Refining an antibody Fv against a bacterial acyl carrier protein

The target is a bacterial acyl carrier protein: MSQSAVYAKLTDVLRDVFDDDELVATPQLTAADVDGWDSLSHIRLVLSVERAFGIKLAAADISGLKNVGEFADLISKRHAA

The starting antibody Fv is: VH: QVQLQESGPGLVKPSETLSLTCTVSGFSSSIYIDHWVRQAPGKGLEWLGVIYSSGTRYYNTPFTSRLTISVDTSKNQFSLKLSSVTAADTAVYYCARYEKGRGQHWGQGTLVTVSS VL: EIVLTQSPDFQSVTPKEKVTITCRASQSVSKYLHWYQQKPDQSPKLLIKHASTLVSGIPSRFSGSGSGTDFTLTINSLEAEDAATYYCQQNLEGLYTFGQGTKLEIK

Predicted structure:
């Protein structure tokens, strides 16, 4: 799966989770950029990503993510495995 | 009701910096996304860039070396600076703001002419 | 880079006619294709989002369809105030892109 395909699919997931048509997944995007991104919605986001990409993410994978770019990199690693 | 108004010089000399401010009035949230779009006379719309209220910003590729977009949340303003302008930068410049739940709002546009 | 190509560039139309404008994307934009109307000396106005969702306050004579790469804007019974330039716009990949525009004039 190409990097551009990962970001396109992640954009769809972010928009759905946060009900926000204008969100675009970019490497620099953070929780501070997104209305309603709290600890509960973060968990919802992770579960939606797992479902959308057909991957599993452990708690250790989630902790320490700083931005969407790190999330996309993690998705790419798990999808390739 | 949310309103946007572009302001700045209507005439800029070649090689100088084009500078515009968009002032937003009315109700607004603390989280929003601000855009600059331009339209050369008789031409189509061209997206320039975006800035989030957090300061995160993205520029259209042709402009990455010349464009700076800034936001001042305390004044409810955001700005555009485009350096090293030429006649090709003559256009109507629009500002726009997107707020979740309120949709998008556009300014009326301001013509900037690049001429000696 | 995603390129959006509209067709036609220009159309002269009679009131009450059905008008169809197409937008083709150089690669899939899924449902993230939107339509704007711009009347002379005015800012753009969003008509349809997500290919087919009519924005609140927009007359029902406007409709949109398509997904992926091929999209259509339809005005089912053209009114005089619909004379404007119409733009498609995508916001899925590579930030934001506009089509080149389609100008409708009343005959």
């Amino acid at each position: 799966m190409s990097q551009s395909a990962v970001y396109a699919k992640l954009t769809d997931v972010l928009r759905d989770v946060f009900d926000d048509d204008e969100l675009v997944a970019t490497p620099q995007l953070t929780a501070a950029d997104v209305d309603g991104w709290d600890s509960l919605s973060h968990i919802r986001l992770v579960l939606s990503v797992e479902r959308a990409f057909g991957i599993k993410l452990a708690a250790a994978d989630i902790s320490g993510l700083k931005n969407v770019g790190e999330f996309a990199d993690l998705i790419s690693k798990r999808h390739a495995a | 009701q949310v309103q946007l108004q572009e302001s700045g010089p209507g005439l800029v000399k070649p090689s100088e910096t084009l500078s515009l401010t968009c002032t937003v009035s009315g109700f607004s949230s603390s989280i929003y996304i601000d855009h600059w779009v331009r339209q050369a006379p008789g031409k189509g719309l061209e997206w320039l860039g975006v800035i989030y209220s957090s300061g995160t910003r993205y520029y259209n590729t042709p402009f990455t070396s010349r464009l700076t977009i800034s936001v001042d949340t305390s004044k409810n303003q955001f700005s555009l600076k485009l350096s090293s302008v030429t006649a090709a930068d003559t256009a109507v410049y629009y500002c726009a703001r997107y707020e979740k739940g309120r949709g998008q709002h556009w300014g009326q546009g301001t013509l900037v002419t690049v001429s000696s | 880079e995603i390129v959006l190509t509209q067709s036609p560039d220009f159309q002269s139309v009679t009131p009450k006619e059905k008008v169809t404008i197409t937008c083709r994307a150089s690669q899939s934009v899924s449902k993230y294709l939107h339509w704007y109307q711009q009347k002379p000396d005015q800012s753009p106005k969003l008509l349809i989002k997500h290919a087919s969702t009519l924005v609140s306050g927009i007359p029902s004579r406007f409709s949109g369809s398509g997904s992926g790469t091929d999209f259509t804007l339809t005005i089912n019974s053209l009114e005089a105030e619909d004379a404007a330039t119409y733009y498609c716009q995508q916001n899925l990949e590579g930030l934001y892109t506009f089509g080149q525009g389609t100008k409708l004039e009343i005959k």

The site centres on an acidic loop, D19 to E22. Around it lie helix residues A8, D12 and R15, an uncharged patch at V24, T26 and Q28, and further acids at D33 and D35. Antibody residues are marked heavy or light and numbered sequentially along each chain; unmarked residues are the target's. All structures, and all judgments of whether an edit strengthens, weakens or preserves binding, are computed rather than measured. Each candidate is compared with the parent, the best design so far.

Problem: What does heavy Y98V, in CDR-H3, do?

Solution: Predicted affinity is about unchanged, and the parent stays. Valine still touches E22 but gives up tyrosine's hydrogen bond to D20, and light K49 loses its salt bridge to D21. The contacts do not explain why this costs so little.

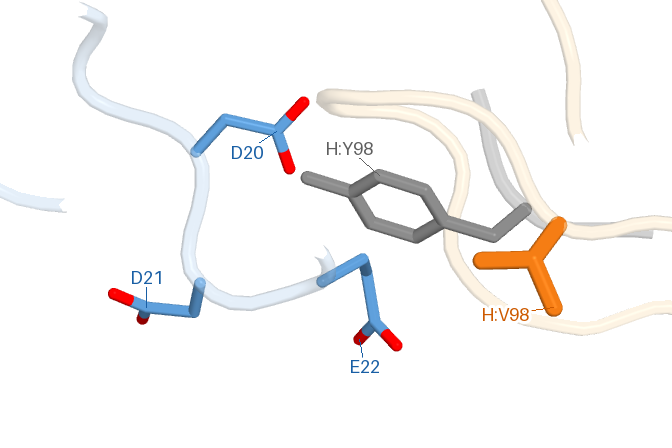
Heavy Y98V near D20, D21 and E22, with the old side chain gray, the new orange and target residues blue. Each close-up shows one of several predicted models, with close polar atoms joined by dashes; only those that persist from model to model count as bonds in the text.

Problem: How do heavy I31H in CDR-H1 and heavy Q104T in CDR-H3 fare together?

Solution: Predicted affinity rises, and both edits are kept. Histidine rests against D35, where isoleucine meets both V34 and D35, while heavy 104 only grazes E22 either way. New hydrogen bonds from heavy H35 to E22 and heavy Y98 to the D21 backbone may explain the gain.

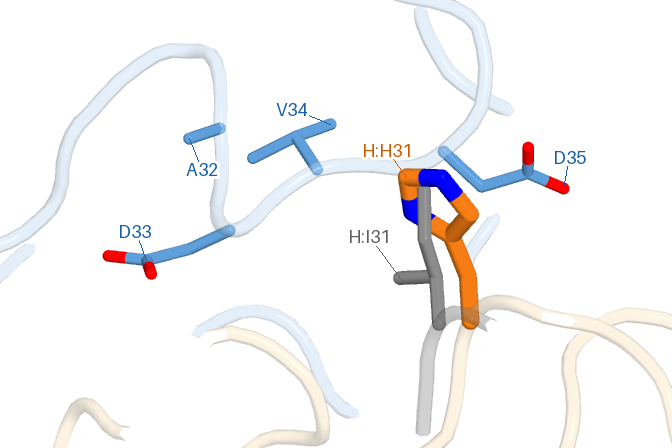
Heavy I31H beside V34 and D35.

Problem: What follows from heavy Y58T, in CDR-H2?

Solution: Predicted affinity holds roughly level, and the edit is not adopted. Tyrosine hydrogen-bonds to T26 and lies against T26 and Q28, which threonine hardly reaches. New contacts elsewhere, including heavy T56 with Q28, may compensate.

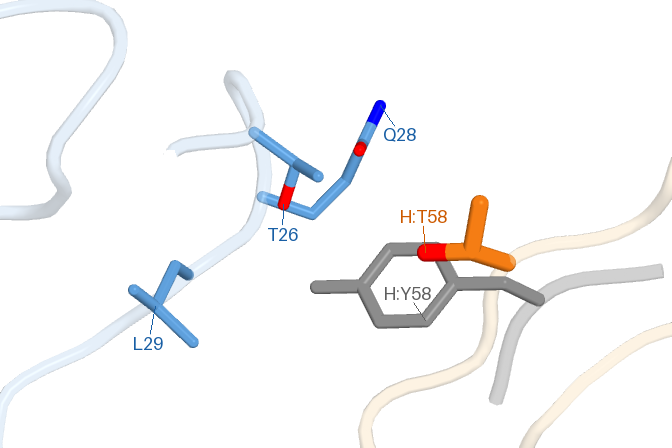
Heavy Y58T near T26, Q28 and L29.

Problem: What happens with heavy K100T in CDR-H3 plus light Y32F in CDR-L1?

Solution: Predicted affinity falls. Threonine hydrogen-bonds to D20 but forfeits lysine's salt bridge to D35 and its bonds to the F18 and D35 backbones. Phenylalanine lacks the hydroxyl that bonds to D12. Either loss could matter.

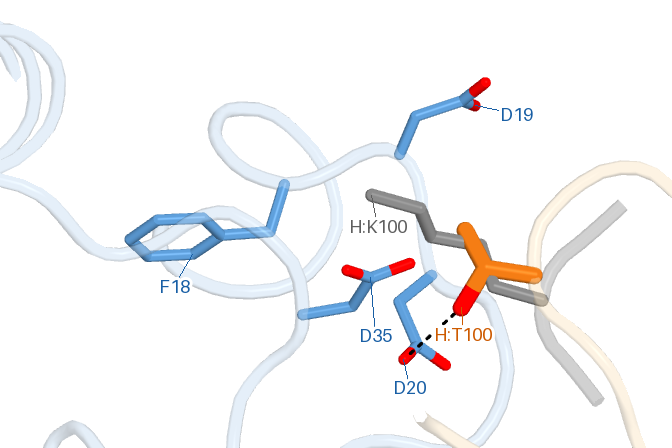
Heavy K100T among F18, D19, D20 and D35.

Problem: How does heavy Y98D do alongside light N91D, in CDR-L3?

Solution: Predicted affinity is far lower. In the parent, heavy Y98 engages D20 to E22 and the light N91 backbone bonds to R15, but this candidate cannot be placed reliably. The acidic loop plausibly repels the added negative charges.

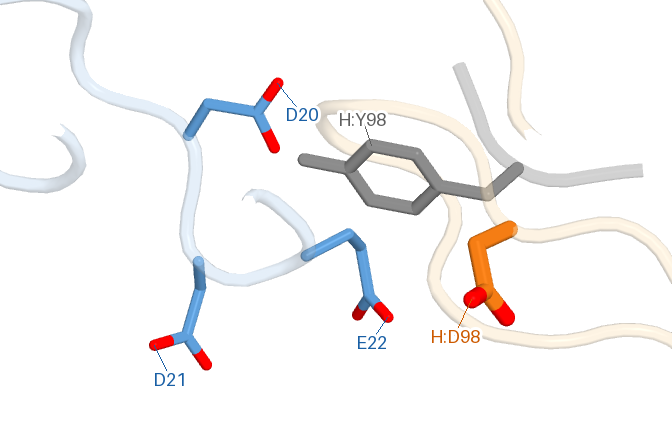
Heavy Y98D with D20, D21 and E22.

Problem: What about heavy Y52N, in CDR-H2, with heavy Y98R?

Solution: Predicted affinity falls sharply, and no trustworthy binding geometry emerges. The edits remove one ring from L29 and D33 and another from the acidic loop. Adding positive charge is evidently no guarantee of a fit.

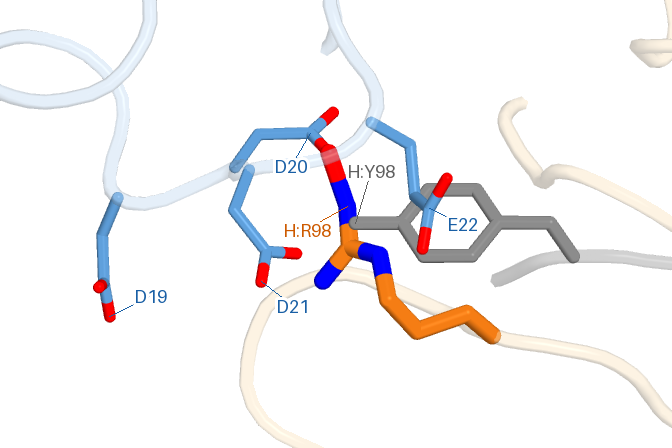
Heavy Y98R with D19 to E22.

Problem: Where does heavy Y98N with light N91Y lead?

Solution: The modelled interface deteriorates badly. Heavy N98 loses the bonds to D20 and D21, light Y91 meets V24 instead of bonding to R15, and heavy K100 loses its salt bridge to D35. Since valine is tolerated at heavy 98, losing that tyrosine may not be the whole cause.

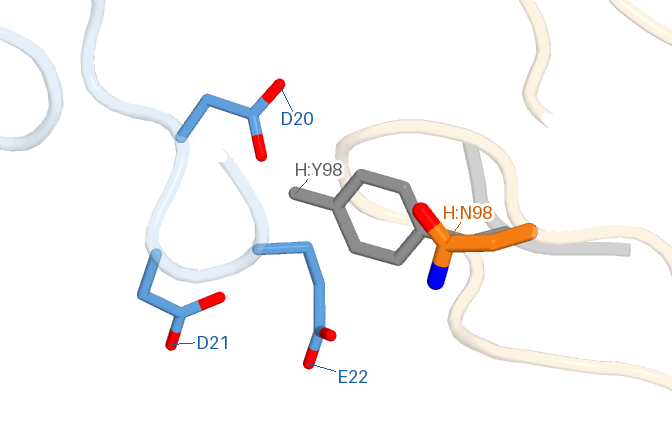
Heavy Y98N near D20, D21 and E22.

Problem: What comes of heavy I33R in CDR-H1 and light E93L in CDR-L3?

Solution: Predicted affinity is higher, and this candidate becomes the parent. Arginine trades isoleucine's contact with E22 for a salt bridge to D20 and contact with L23. Light 93 stays peripheral, though shedding its negative charge may also suit an acidic target.

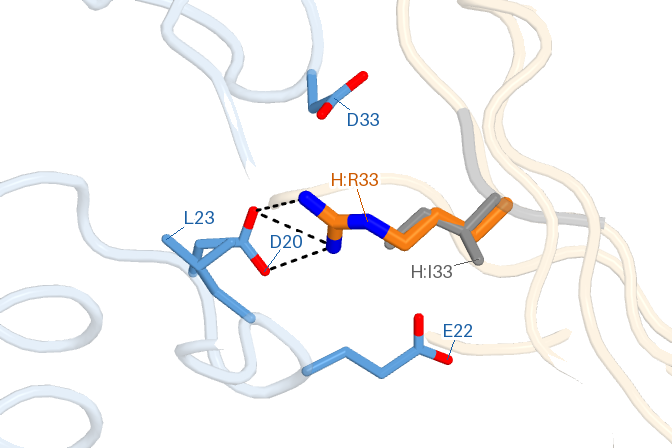
Heavy I33R among D20, E22, L23 and D33.

Problem: How does heavy Y58I compare with the parent?

Solution: Predicted affinity is lower. Isoleucine loses the T26 hydrogen bond and the Q28 contact. Threonine loses these too without penalty on an earlier parent, so polarity or the surrounding contacts may make the difference.

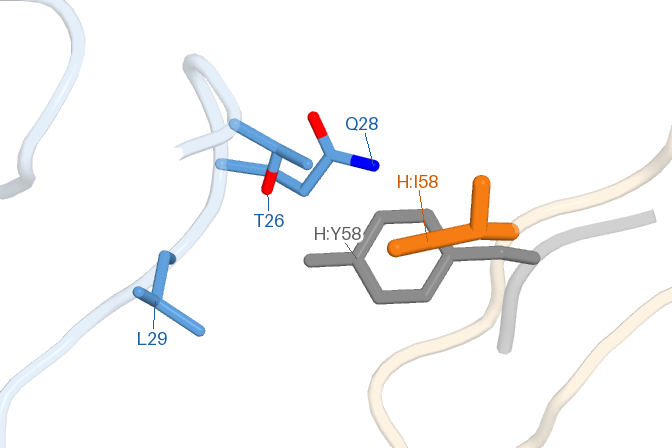
Heavy Y58I beside T26 and Q28.

Problem: What do heavy R33I and light Y96L, in CDR-L3, do together?

Solution: The modelled interface deteriorates. Isoleucine cannot keep the D20 salt bridge, and leucine loses tyrosine's hydrogen bond and packing with E22. Two holds on the acidic loop vanish at once, so their shares are unclear.

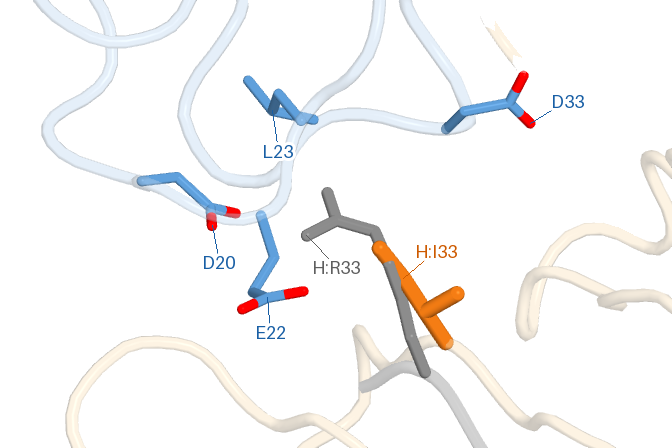
Heavy R33I near D20 and E22.

Problem: What is the effect of light G94I, in CDR-L3?

Solution: The modelled interface improves, and the edit is carried forward. Glycine makes no lasting contact, whereas isoleucine settles against V24 and T26, probably burying nonpolar surface. Heavy R33 also gains a hydrogen bond to the D33 backbone.

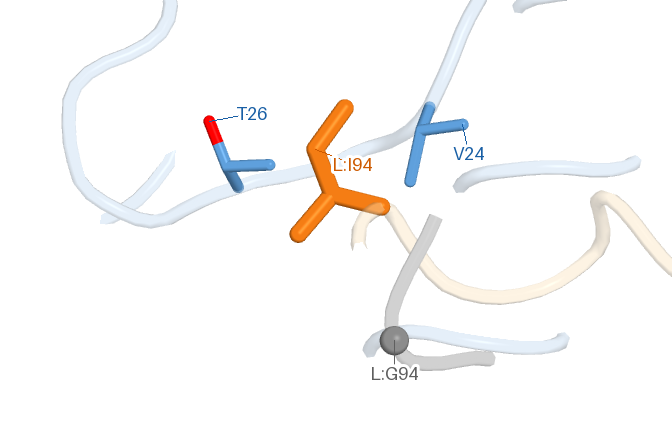
Light G94I beside V24 and T26.

Problem: How does heavy S54F, in CDR-H2, fare with heavy Y98K?

Solution: Predicted affinity falls steeply. Phenylalanine loses serine's hydrogen bond to D33. Lysine forms a salt bridge with E22 but drops the bonds to D20 and D21, and the light K49 salt bridge to D21 disappears. One new charge pair apparently cannot repay these losses.

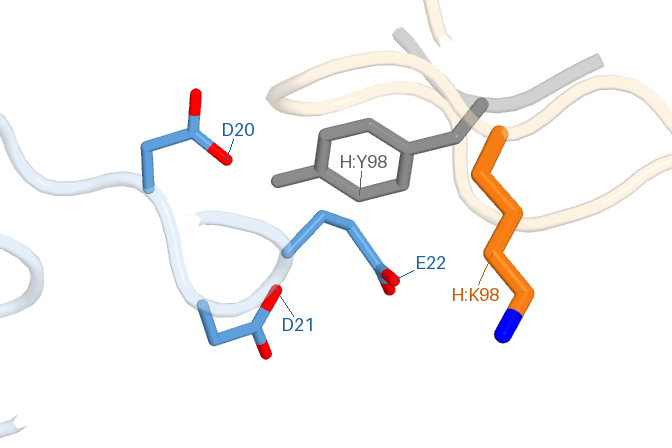
Heavy Y98K near D20, D21 and E22.

Problem: What results from heavy Y58S with light L93Y?

Solution: Predicted affinity is lower. Light Y93 reaches S4 and A8, where leucine only brushes V24, but heavy S58 gives up the hold on T26 and Q28. Heavy R33, H35 and K100 also lose hydrogen bonds, so the cause may be distributed.

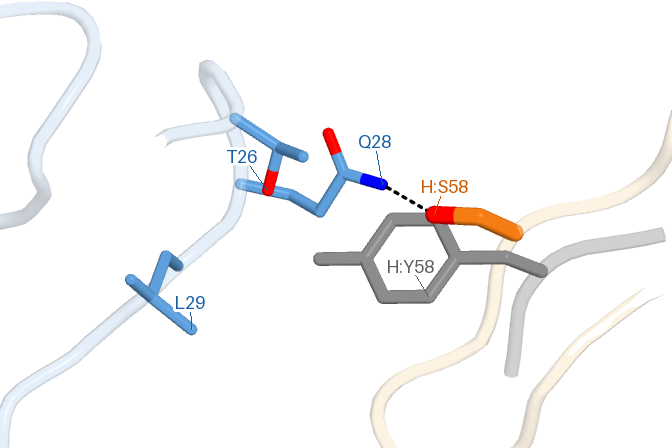
Heavy Y58S near T26, Q28 and L29.

Problem: What does heavy R33I do alone?

Solution: The modelled interface deteriorates severely. Isoleucine touches E22 but replaces neither the D20 salt bridge nor the bond to the D33 backbone. This isolates arginine's contribution, which likely rests on its charge and reach.

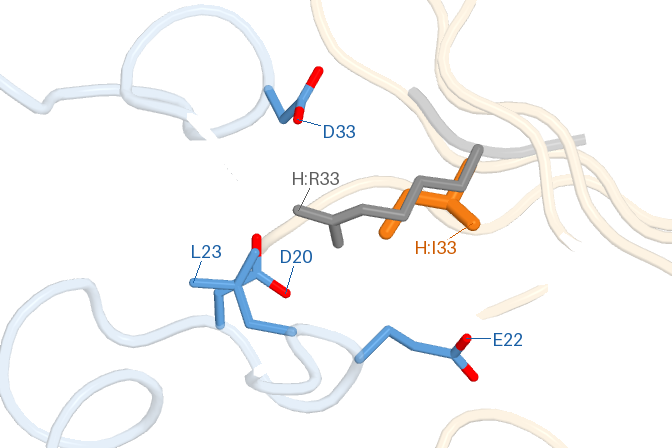
Heavy R33I among D20, E22, L23 and D33.

Problem: What about heavy H31N with light I94G?

Solution: Predicted affinity falls. Asparagine keeps histidine's contact with D35, while glycine leaves V24 and T26. The earlier gain from light G94I alone points to that lost packing, though heavy H31N may contribute.

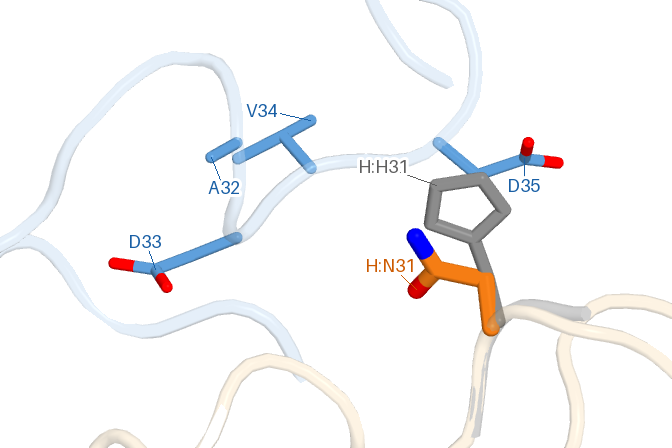
Heavy H31N beside A32 to D35.

Problem: How do heavy Y98W and light L92W, in CDR-L3, turn out?

Solution: Predicted affinity is much lower. Heavy W98 lies against D20 and E22 without tyrosine's hydrogen bonds, and light K49 loses its salt bridge to D21. Light W92 keeps A8 and adds D12. Either large ring may fit poorly against these acids.

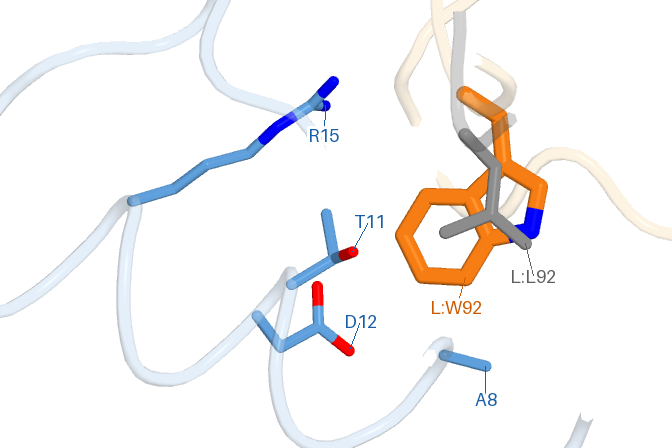
Light L92W near A8, T11, D12 and R15.

The best design is the light G94I candidate, which also carries heavy I31H, heavy I33R, heavy Q104T and light E93L. Its predicted affinity is far higher than the starting design's, and its interface is modelled with confidence.

Its sequence is: VH: QVQLQESGPGLVKPSETLSLTCTVSGFSSSHYRDHWVRQAPGKGLEWLGVIYSSGTRYYNTPFTSRLTISVDTSKNQFSLKLSSVTAADTAVYYCARYEKGRGTHWGQGTLVTVSS VL: EIVLTQSPDFQSVTPKEKVTITCRASQSVSKYLHWYQQKPDQSPKLLIKHASTLVSGIPSRFSGSGSGTDFTLTINSLEAEDAATYYCQQNLLILYTFGQGTKLEIK

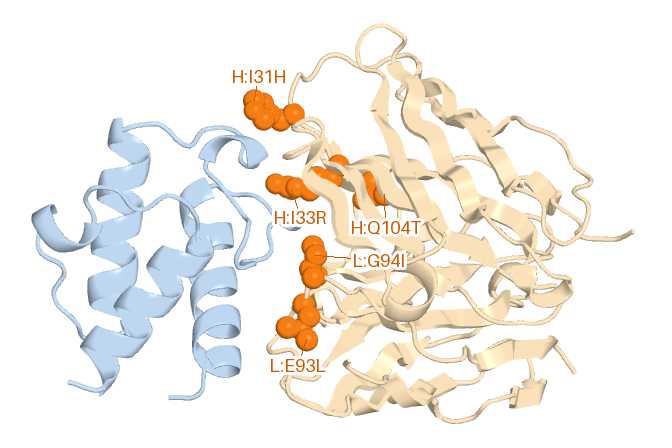
The final complex, with the target pale blue, the binder pale orange and side chains that differ from the start as orange spheres.

The predictions favor a binder that surrounds the target's acids with well-placed positive charges and hydrogen-bond donors. The clearest case is arginine at heavy 33, spanning D20 and the D33 backbone. Heavy H35, heavy Y98, heavy K100, light K49 and light Y96 also hold the acidic loop. The small hydroxyl side chains of heavy S54 and heavy T56 bond to D33, and light Y32 bonds to D12. At the uncharged patch, the models favor nonpolar isoleucine at light 94 and tyrosine at heavy 58, where threonine is tolerated on an earlier parent.

The predictions disfavor isoleucine at heavy 33 or 58, added acids facing the acidic loop, and trading hydrogen bonds for bulk, though the last two lessons come from paired edits. Heavy 98 calls for caution: valine alone is neutral in the starting design, yet every paired edit that replaces this tyrosine lowers predicted affinity greatly.